Mutating a minibinder against an acyl carrier protein

The target was an acyl carrier protein from an Omnitrophica bacterium, or possibly one domain of it. Its site was a mostly helical surface, with a hydrophobic patch bordered by acidic and basic side chains.

Target sequence: MVPDNLEFQLKEIISKVVEMEPEKILPDADFMNDLGIDSLKAIEITGAIEKAFRVVVPEEQIRNIRTLNQALALTKQLLEDKD

Starting minibinder, 94 residues: SPPTPEEEAIGNEGVAKAFEMVKLLKEGRTDDALKVADQIAVLMKKNFPDADRAVKVFAKMADANLPKVPPEDRKLYTFVKQVVIYHIFVMFEQ

Here is the predicted structure of the unmutated complex.
């Protein structure tokens, strides 16, 4: 269920939404504080994840879209809960 | 527990500002919309004991007000709802 290359897929998704080279999206860099990504872009990332993986991010989990690693952990959880 | 009438009133004040965000984004005024999102987050932090309670009340009132939103604006309104929730969580972390 969880793809072996999930981190790569997420990095590509985030890279496209924020128009940033994938190499600059360090795993624990805070989207807003470290990368300068505004909240509109952060929520666009959330929507792109939902579309790519056909999952729904619950509103109480929106707080977990702050870094690539957090997005990865959340996406893994949502994919596992799907099945 | 369900929101109290006082909590609902504050949540509705936040939702009125979220309607303003929809209008600003339709006009391409993204910086102004982000300022309004911050104002909502400040309002919620002043009036609620933690982020989870603030988000629960805001989200409930946002959902209750969805029928007032013209159908063509509902996707943007839902996006705005999520942006506000994100700002609330961030505000409480400060």
């Amino acid at each position: 269920m969880v793809p072996d290359n999930l981190e790569f897929q997420l990095k590509e998704i985030i890279s496209k939404v924020v128009e940033m080279e994938p190499e600059k999206i360090l795993p624990d860099a805070d989207f807003m504080n470290d990368l300068g990504i505004d909240s509109l872009k952060a929520i666009e990332i959330t929507g792109a994840i939902e579309k790519a993986f056909r999952v729904v991010v619950p509103e109480e989990q929106i707080r977990n879209i702050r870094t690539l690693n957090q997005a990865l952990a959340l996406t893994k959880q949502l994919l596992e809960d799907k099945d | 527990s369900p929101p109290t009438p006082e909590e609902e009133a504050i949540g509705n004040e936040g939702v009125a500002k979220a309607f303003e965000m929809v209008k600003l984004l339709k006009e391409g005024r993204t910086d102004d919309a982000l300022k309004v999102a911050d104002q909502i987050a400040v309002l919620m932090k002043k009036n609620f004991p933690d982020a989870d309670r603030a988000v629960k009340v805001f989200a409930k009132m946002a959902d209750a007000n969805l029928p007032k939103v013209p159908p063509e604006d509902r996707k943007l309104y839902t996006f705005v709802k999520q942006v506000v929730i994100y700002h609330i969580f961030v505000m409480f972390e400060q």

All structures and binding changes were computed, not measured. Each variant was made from the baseline, the best design up to that point.

The first variant was Q82R, in binder helix 4, where Gln82 lay against target Ile43 and Ile62. In the prediction, the mutation seemed to help binding. Arg82 kept both contacts, adding a salt bridge to target Glu50 and a hydrogen bond to the backbone of Val57. Its long stem probably preserved the packing while its charged tip reached new partners. Q82R entered the baseline.

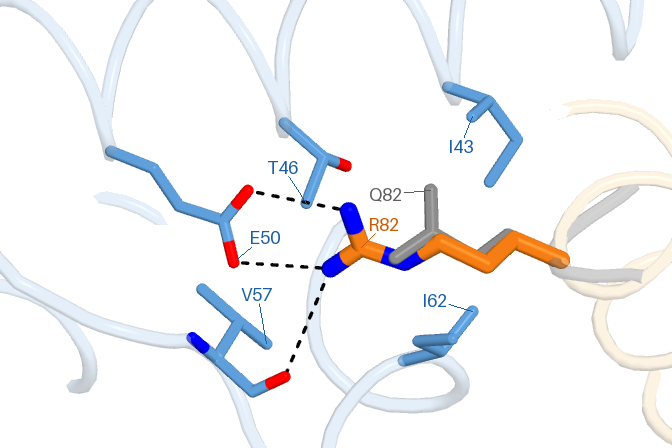
Q82R is shown with the old side chain gray, the new one orange, and target Ile43, Glu50, Val57 and Ile62 blue. Each close-up shows one of several predicted models, with close polar atoms joined by dashes; the discussion ignores those that don't recur across predictions.

T30V changed a helix 2 threonine that rested on target Leu40. Taken alone, this variant was predicted to bind about as tightly as the baseline. Val30 only grazed Leu40, and binder Leu34 lost contact with target Asp38, so the added hydrophobicity apparently bought nothing. Thr30 stayed.

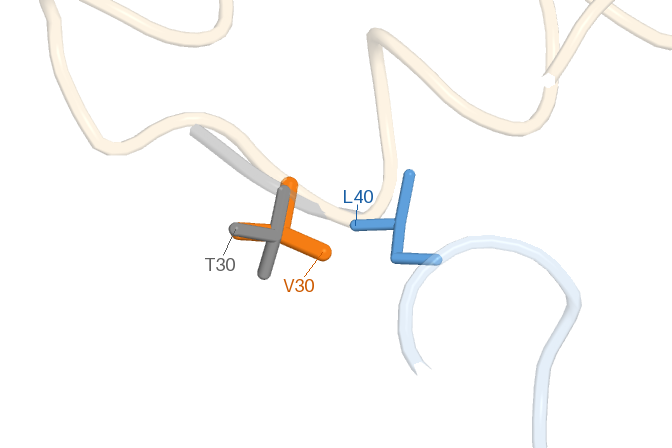
T30V is shown beside target Leu40.

D52E lengthened a helix 3 aspartate that formed a salt bridge with target Arg63. It gave an equivalent binder in the model and was not kept. Glu52 made the same bridge, suggesting that either length could serve, although binder Tyr86 lost its hydrogen bond to the backbone of target Ile65.

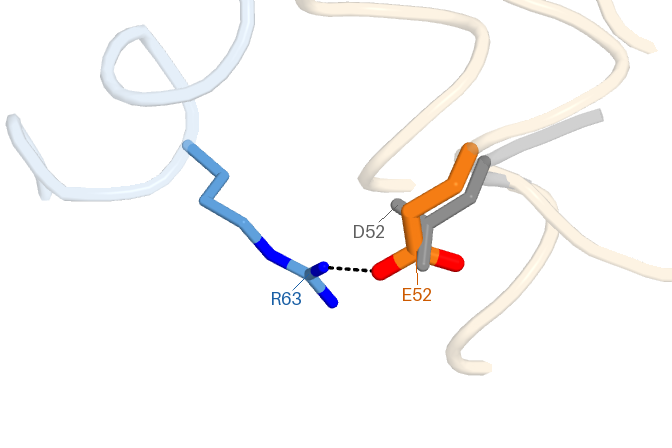
D52E is shown beside target Arg63.

R82N and E93Q together neutralized two binder residues that were paired with target Glu50 and Arg66, respectively. Their predicted effect was to reduce binding greatly, and both were dropped. Asn82 still touched target Ile43 and Ile62 but reached neither Glu50 nor Val57, while Gln93 held Arg66 by a hydrogen bond. Losing the salt bridges was the likely cause, though the blame could not be divided.

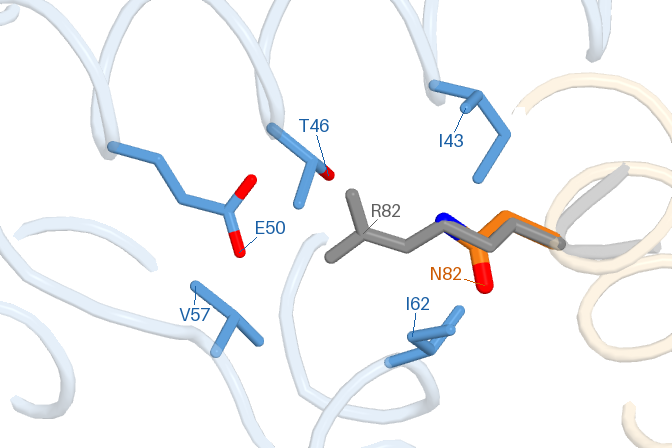
R82N is shown with target Ile43, Glu50, Val57 and Ile62.

L34K came with K75D. Binder Leu34, in helix 2, lay against target Asp38 and Leu40, whereas Lys75, in helix 4, had no lasting contact. The pair likely beat the baseline on modelled binding. Lys34 retained the packing and added a salt bridge to Asp38, Asp75 remained without a partner, and binder Tyr86 lost its hydrogen bond. The new bridge was a plausible explanation, but neither mutation was tried alone. Both were carried forward.

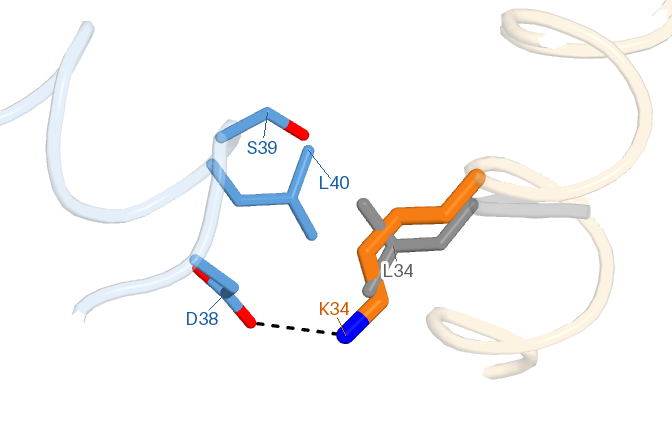
L34K is shown with target Asp38, Ser39 and Leu40.

P5A and E6A replaced two helix 1 residues that made no stable contact with the target. Adding them was expected to leave binding about the same. The alanines also stayed out of the interface, which probably explained the tie, and were not retained.

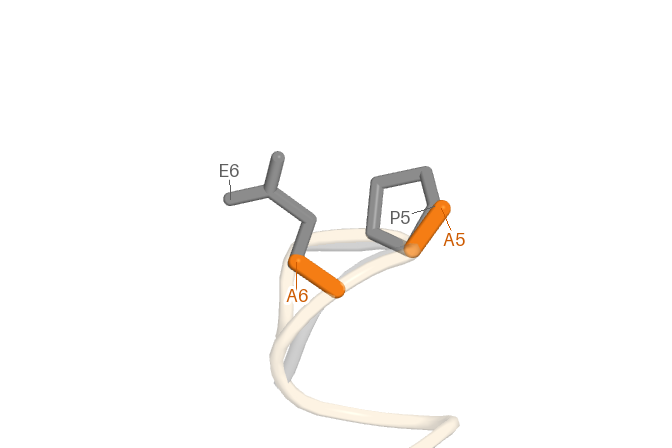
P5A and E6A are shown with no target residue close enough to draw.

F89H altered a helix 4 phenylalanine that leaned on target Glu60 and Arg63. It seemed to hurt predicted binding badly. His89 touched only Arg63, and binder Ile85 lost contact with target Ile62. The smaller, more polar ring probably supported this stretch of packing less well, and Phe89 stayed.

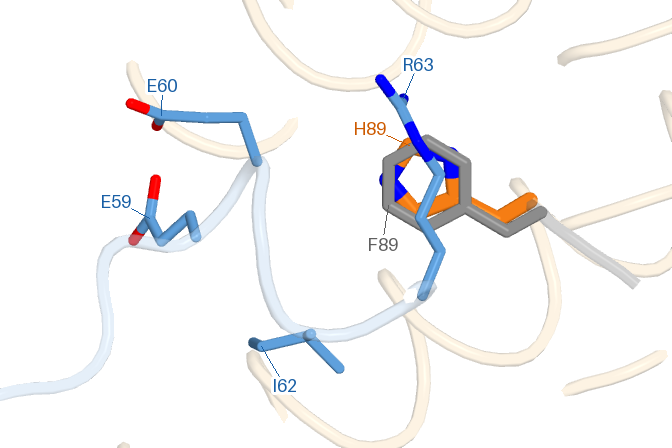
F89H is shown with target Glu59, Glu60, Ile62 and Arg63.

T30M and Y86W enlarged two binder residues. Thr30 touched target Leu40, and Tyr86, in helix 4, sat among target Met32, Ser39, Ala42, Ile43, Ile62 and Arg66. The model suggested that this variant might well bind as tightly as the baseline. Met30 still met Leu40, and Trp86 kept all those neighbors except Ile43. The extra bulk apparently found nothing new to hold, and neither mutation was kept.

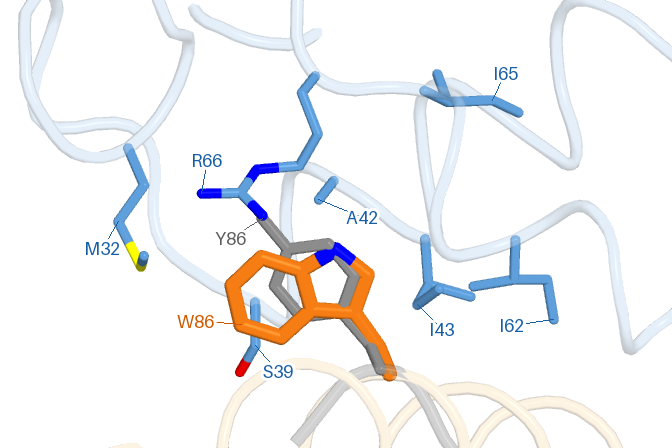
Y86W is shown with target Met32, Ser39, Ala42, Ile43, Ile62 and Arg66.

P49G replaced a binder loop proline that had no regular partner on the target. Relative to the baseline, the result was computed to be an equivalent binder. Gly49 had no partner either, so any added flexibility seemed unimportant to the interface. Pro49 stayed.

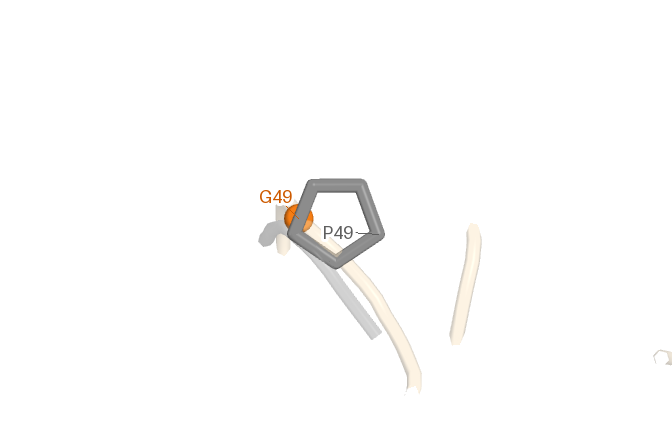
P49G is shown with no target residue near enough to appear.

R82Y and V90I both fell in helix 4. Binder Arg82 bonded to target Glu50 and Val57, while Val90 only brushed target Arg66. Together the mutations did essentially nothing to predicted binding and were set aside. Tyr82 gave up the polar bonds but lay against target Ile43, Glu59 and Ile62. Binder Ile90 settled on Arg66, and Phe89 reached Ile62. New packing may have offset the lost bonds.

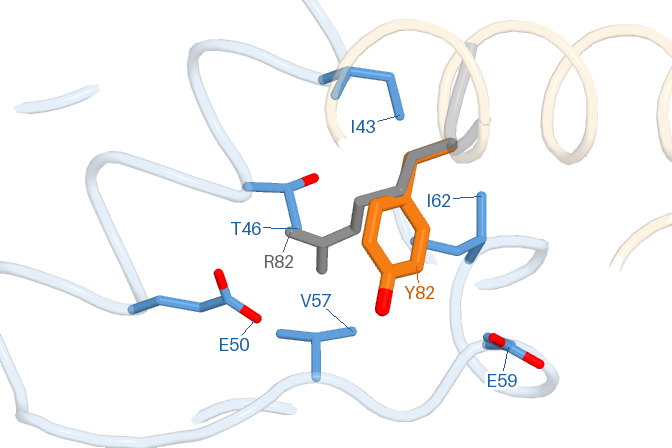
R82Y is shown with target Ile43, Glu50, Val57, Glu59 and Ile62.

R82Y was next paired with V83Q, replacing both that arginine and the adjacent valine, which sat on target Leu40 and Ile43. Against the baseline, the pair lost heavily on predicted binding and was discarded. The model could not place the binder reliably, so no new contacts could be read. Since Tyr82 had been tolerated alongside Ile90, suspicion fell on Gln83, a larger, polar residue facing a hydrophobic patch.

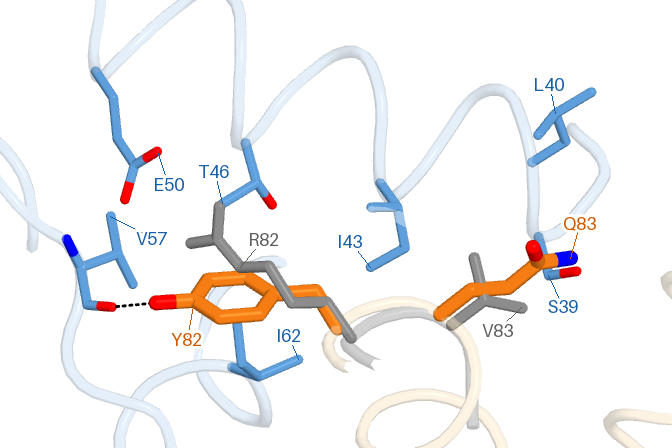
R82Y and V83Q are shown with target Leu40, Ile43, Glu50 and Ile62.

V83A alone trimmed the same valine over target Leu40 and Ile43. Adding it was expected to weaken binding. Ala83 still touched both, and binder Tyr86 and Val90 gained contacts with target Ile65 and Met32, respectively. However, binder Thr30 slipped off Leu40, and Ile85 off target Ile62. A lone methyl group probably left the patch underfilled in this setting. The baseline stood.

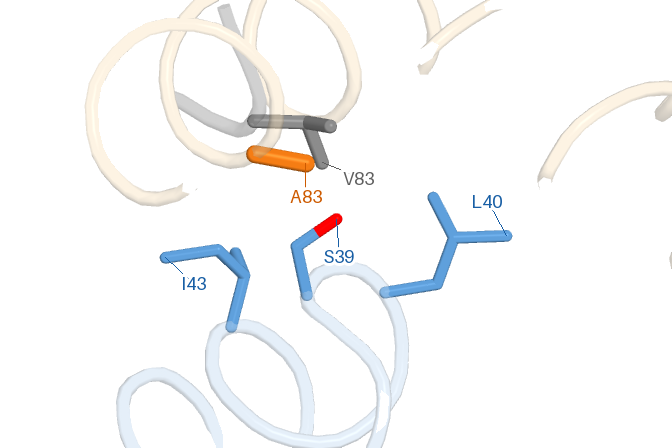
V83A is shown with target Ser39, Leu40 and Ile43.

K81E and Y86N changed two helix 4 residues: Lys81, which formed a salt bridge with target Glu59, and the broadly packed Tyr86. In the prediction, the pair seemed not to matter for binding. Yet Glu81 put a negative charge near Glu59, Asn86 touched only target Ile43 and Ile62, and binder Lys34 lost its packing against target Asp38. The contacts did not explain the tie, and neither mutation was adopted.

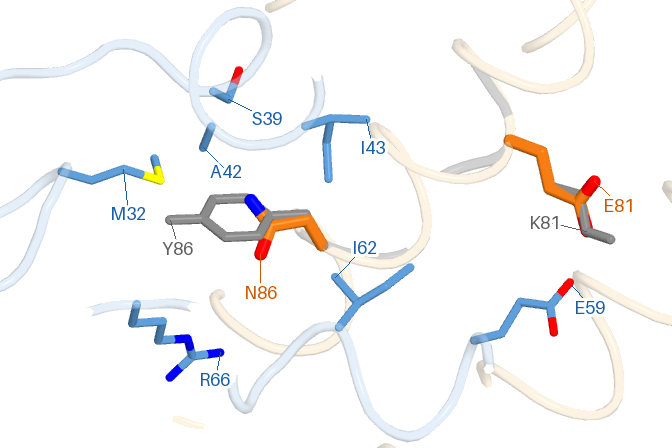
Y86N and K81E are shown with target Met32, Ile43, Glu59, Ile62 and Arg66.

A37L was combined with V83A. Binder Ala37, in helix 2, had no consistent contact, while Val83 covered target Leu40 and Ile43. According to the model, this variant might well bind more tightly than the baseline. Leu37 reached Leu40, and Ala83 merely skimmed the patch. Binder Tyr86 regained its hydrogen bond to target Ile65 and Val90 met target Met32, though binder Thr30 and Lys34 lost some packing. Binder Asp63 also no longer sat near the like charge of target Glu59.

Because V83A alone had been unfavorable, Leu37 made the difference, perhaps by supplying from helix 2 the bulk removed from helix 4. Whether it needed Ala83 was not tested. Both mutations joined the baseline.

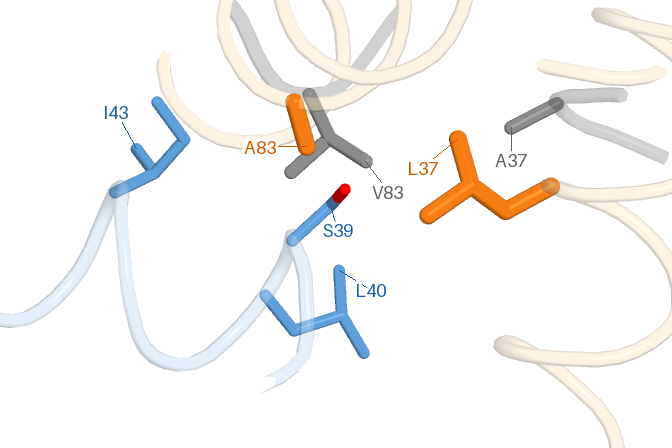
V83A and A37L are shown with target Ser39, Leu40 and Ile43.

T30V and Y86W were then made together. Binder Thr30 now only grazed target Leu40, while Tyr86 was broadly packed and hydrogen-bonded to target Ile65. The pair made a poorer predicted binder and was dropped. Val30 remained marginal, and Trp86 kept the tyrosine's contacts and added target Met32, but binder Asp63 again approached target Glu59. That repulsion may have contributed, though neither mutation was isolated on this baseline.

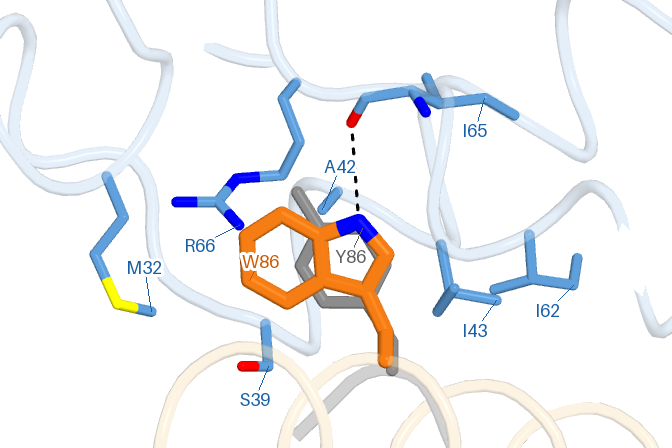
Y86W is shown with target Met32, Ile43, Ile62, Ile65 and Arg66.

R82N and A83Q replaced binder Arg82, which engaged target Ile43, Glu50 and Val57, and Ala83, which skimmed target Ser39, Leu40 and Ile43. The computed effect was a large loss of binding, and the baseline was retained. No dependable bound arrangement emerged. Shortening the arginine and crowding the hydrophobic patch with an amide may both have been costly.

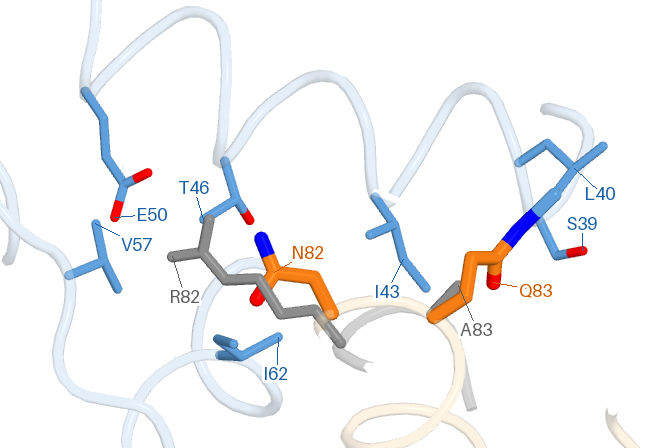
R82N and A83Q are shown with target Leu40, Ile43, Glu50 and Val57.

The best design overall carried L34K, A37L, K75D, Q82R and V83A. It was predicted to bind far better than the starting minibinder, with a confidently modelled interface.

Final sequence: SPPTPEEEAIGNEGVAKAFEMVKLLKEGRTDDAKKVLDQIAVLMKKNFPDADRAVKVFAKMADANLPKVPPEDRDLYTFVKRAVIYHIFVMFEQ

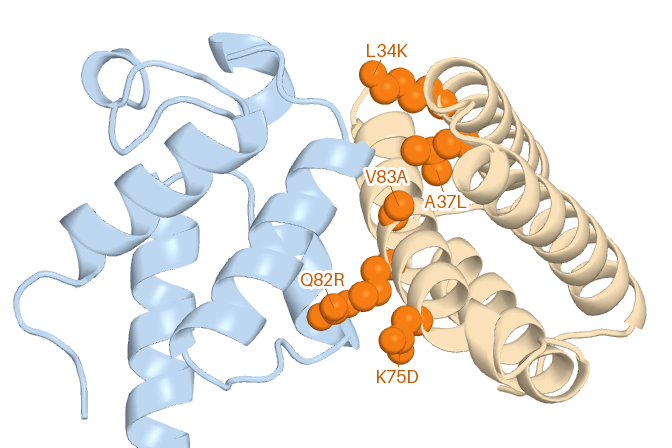
The final complex is shown with the target pale blue, the binder pale orange, and side chains that differ from the start as orange spheres.

The predictions favored a binder that laid helix 4 across the site, with support from helix 2. At the center they favored nonpolar side chains: binder Phe79 over target Leu40 and Ile43, and Leu37 on Leu40, accompanied by a small residue at 83. Binder Ile85, Phe89 and Val90 extended the packing to target Glu59, Arg63 and Met32, while binder Tyr86 and His87 hydrogen-bonded to target Ile65 and Ser39.

At the rim, the predictions favored long, positive side chains facing acids, with binder Arg82 at target Glu50 and probably Lys34 at Asp38, although Tyr82 with Ile90 did about as well. Binder Asp52, Lys81 and Glu93 paired with target Arg63, Glu59 and Arg66, but not every contact appeared essential, since Lys81 and Tyr86 could be replaced together at no clear cost. The changes to avoid were histidine at 89, alanine at 83 without Leu37 and, judging only from paired mutations, glutamine at 83 and asparagine at 82. Neither variant with tryptophan at 86 offered a predicted gain.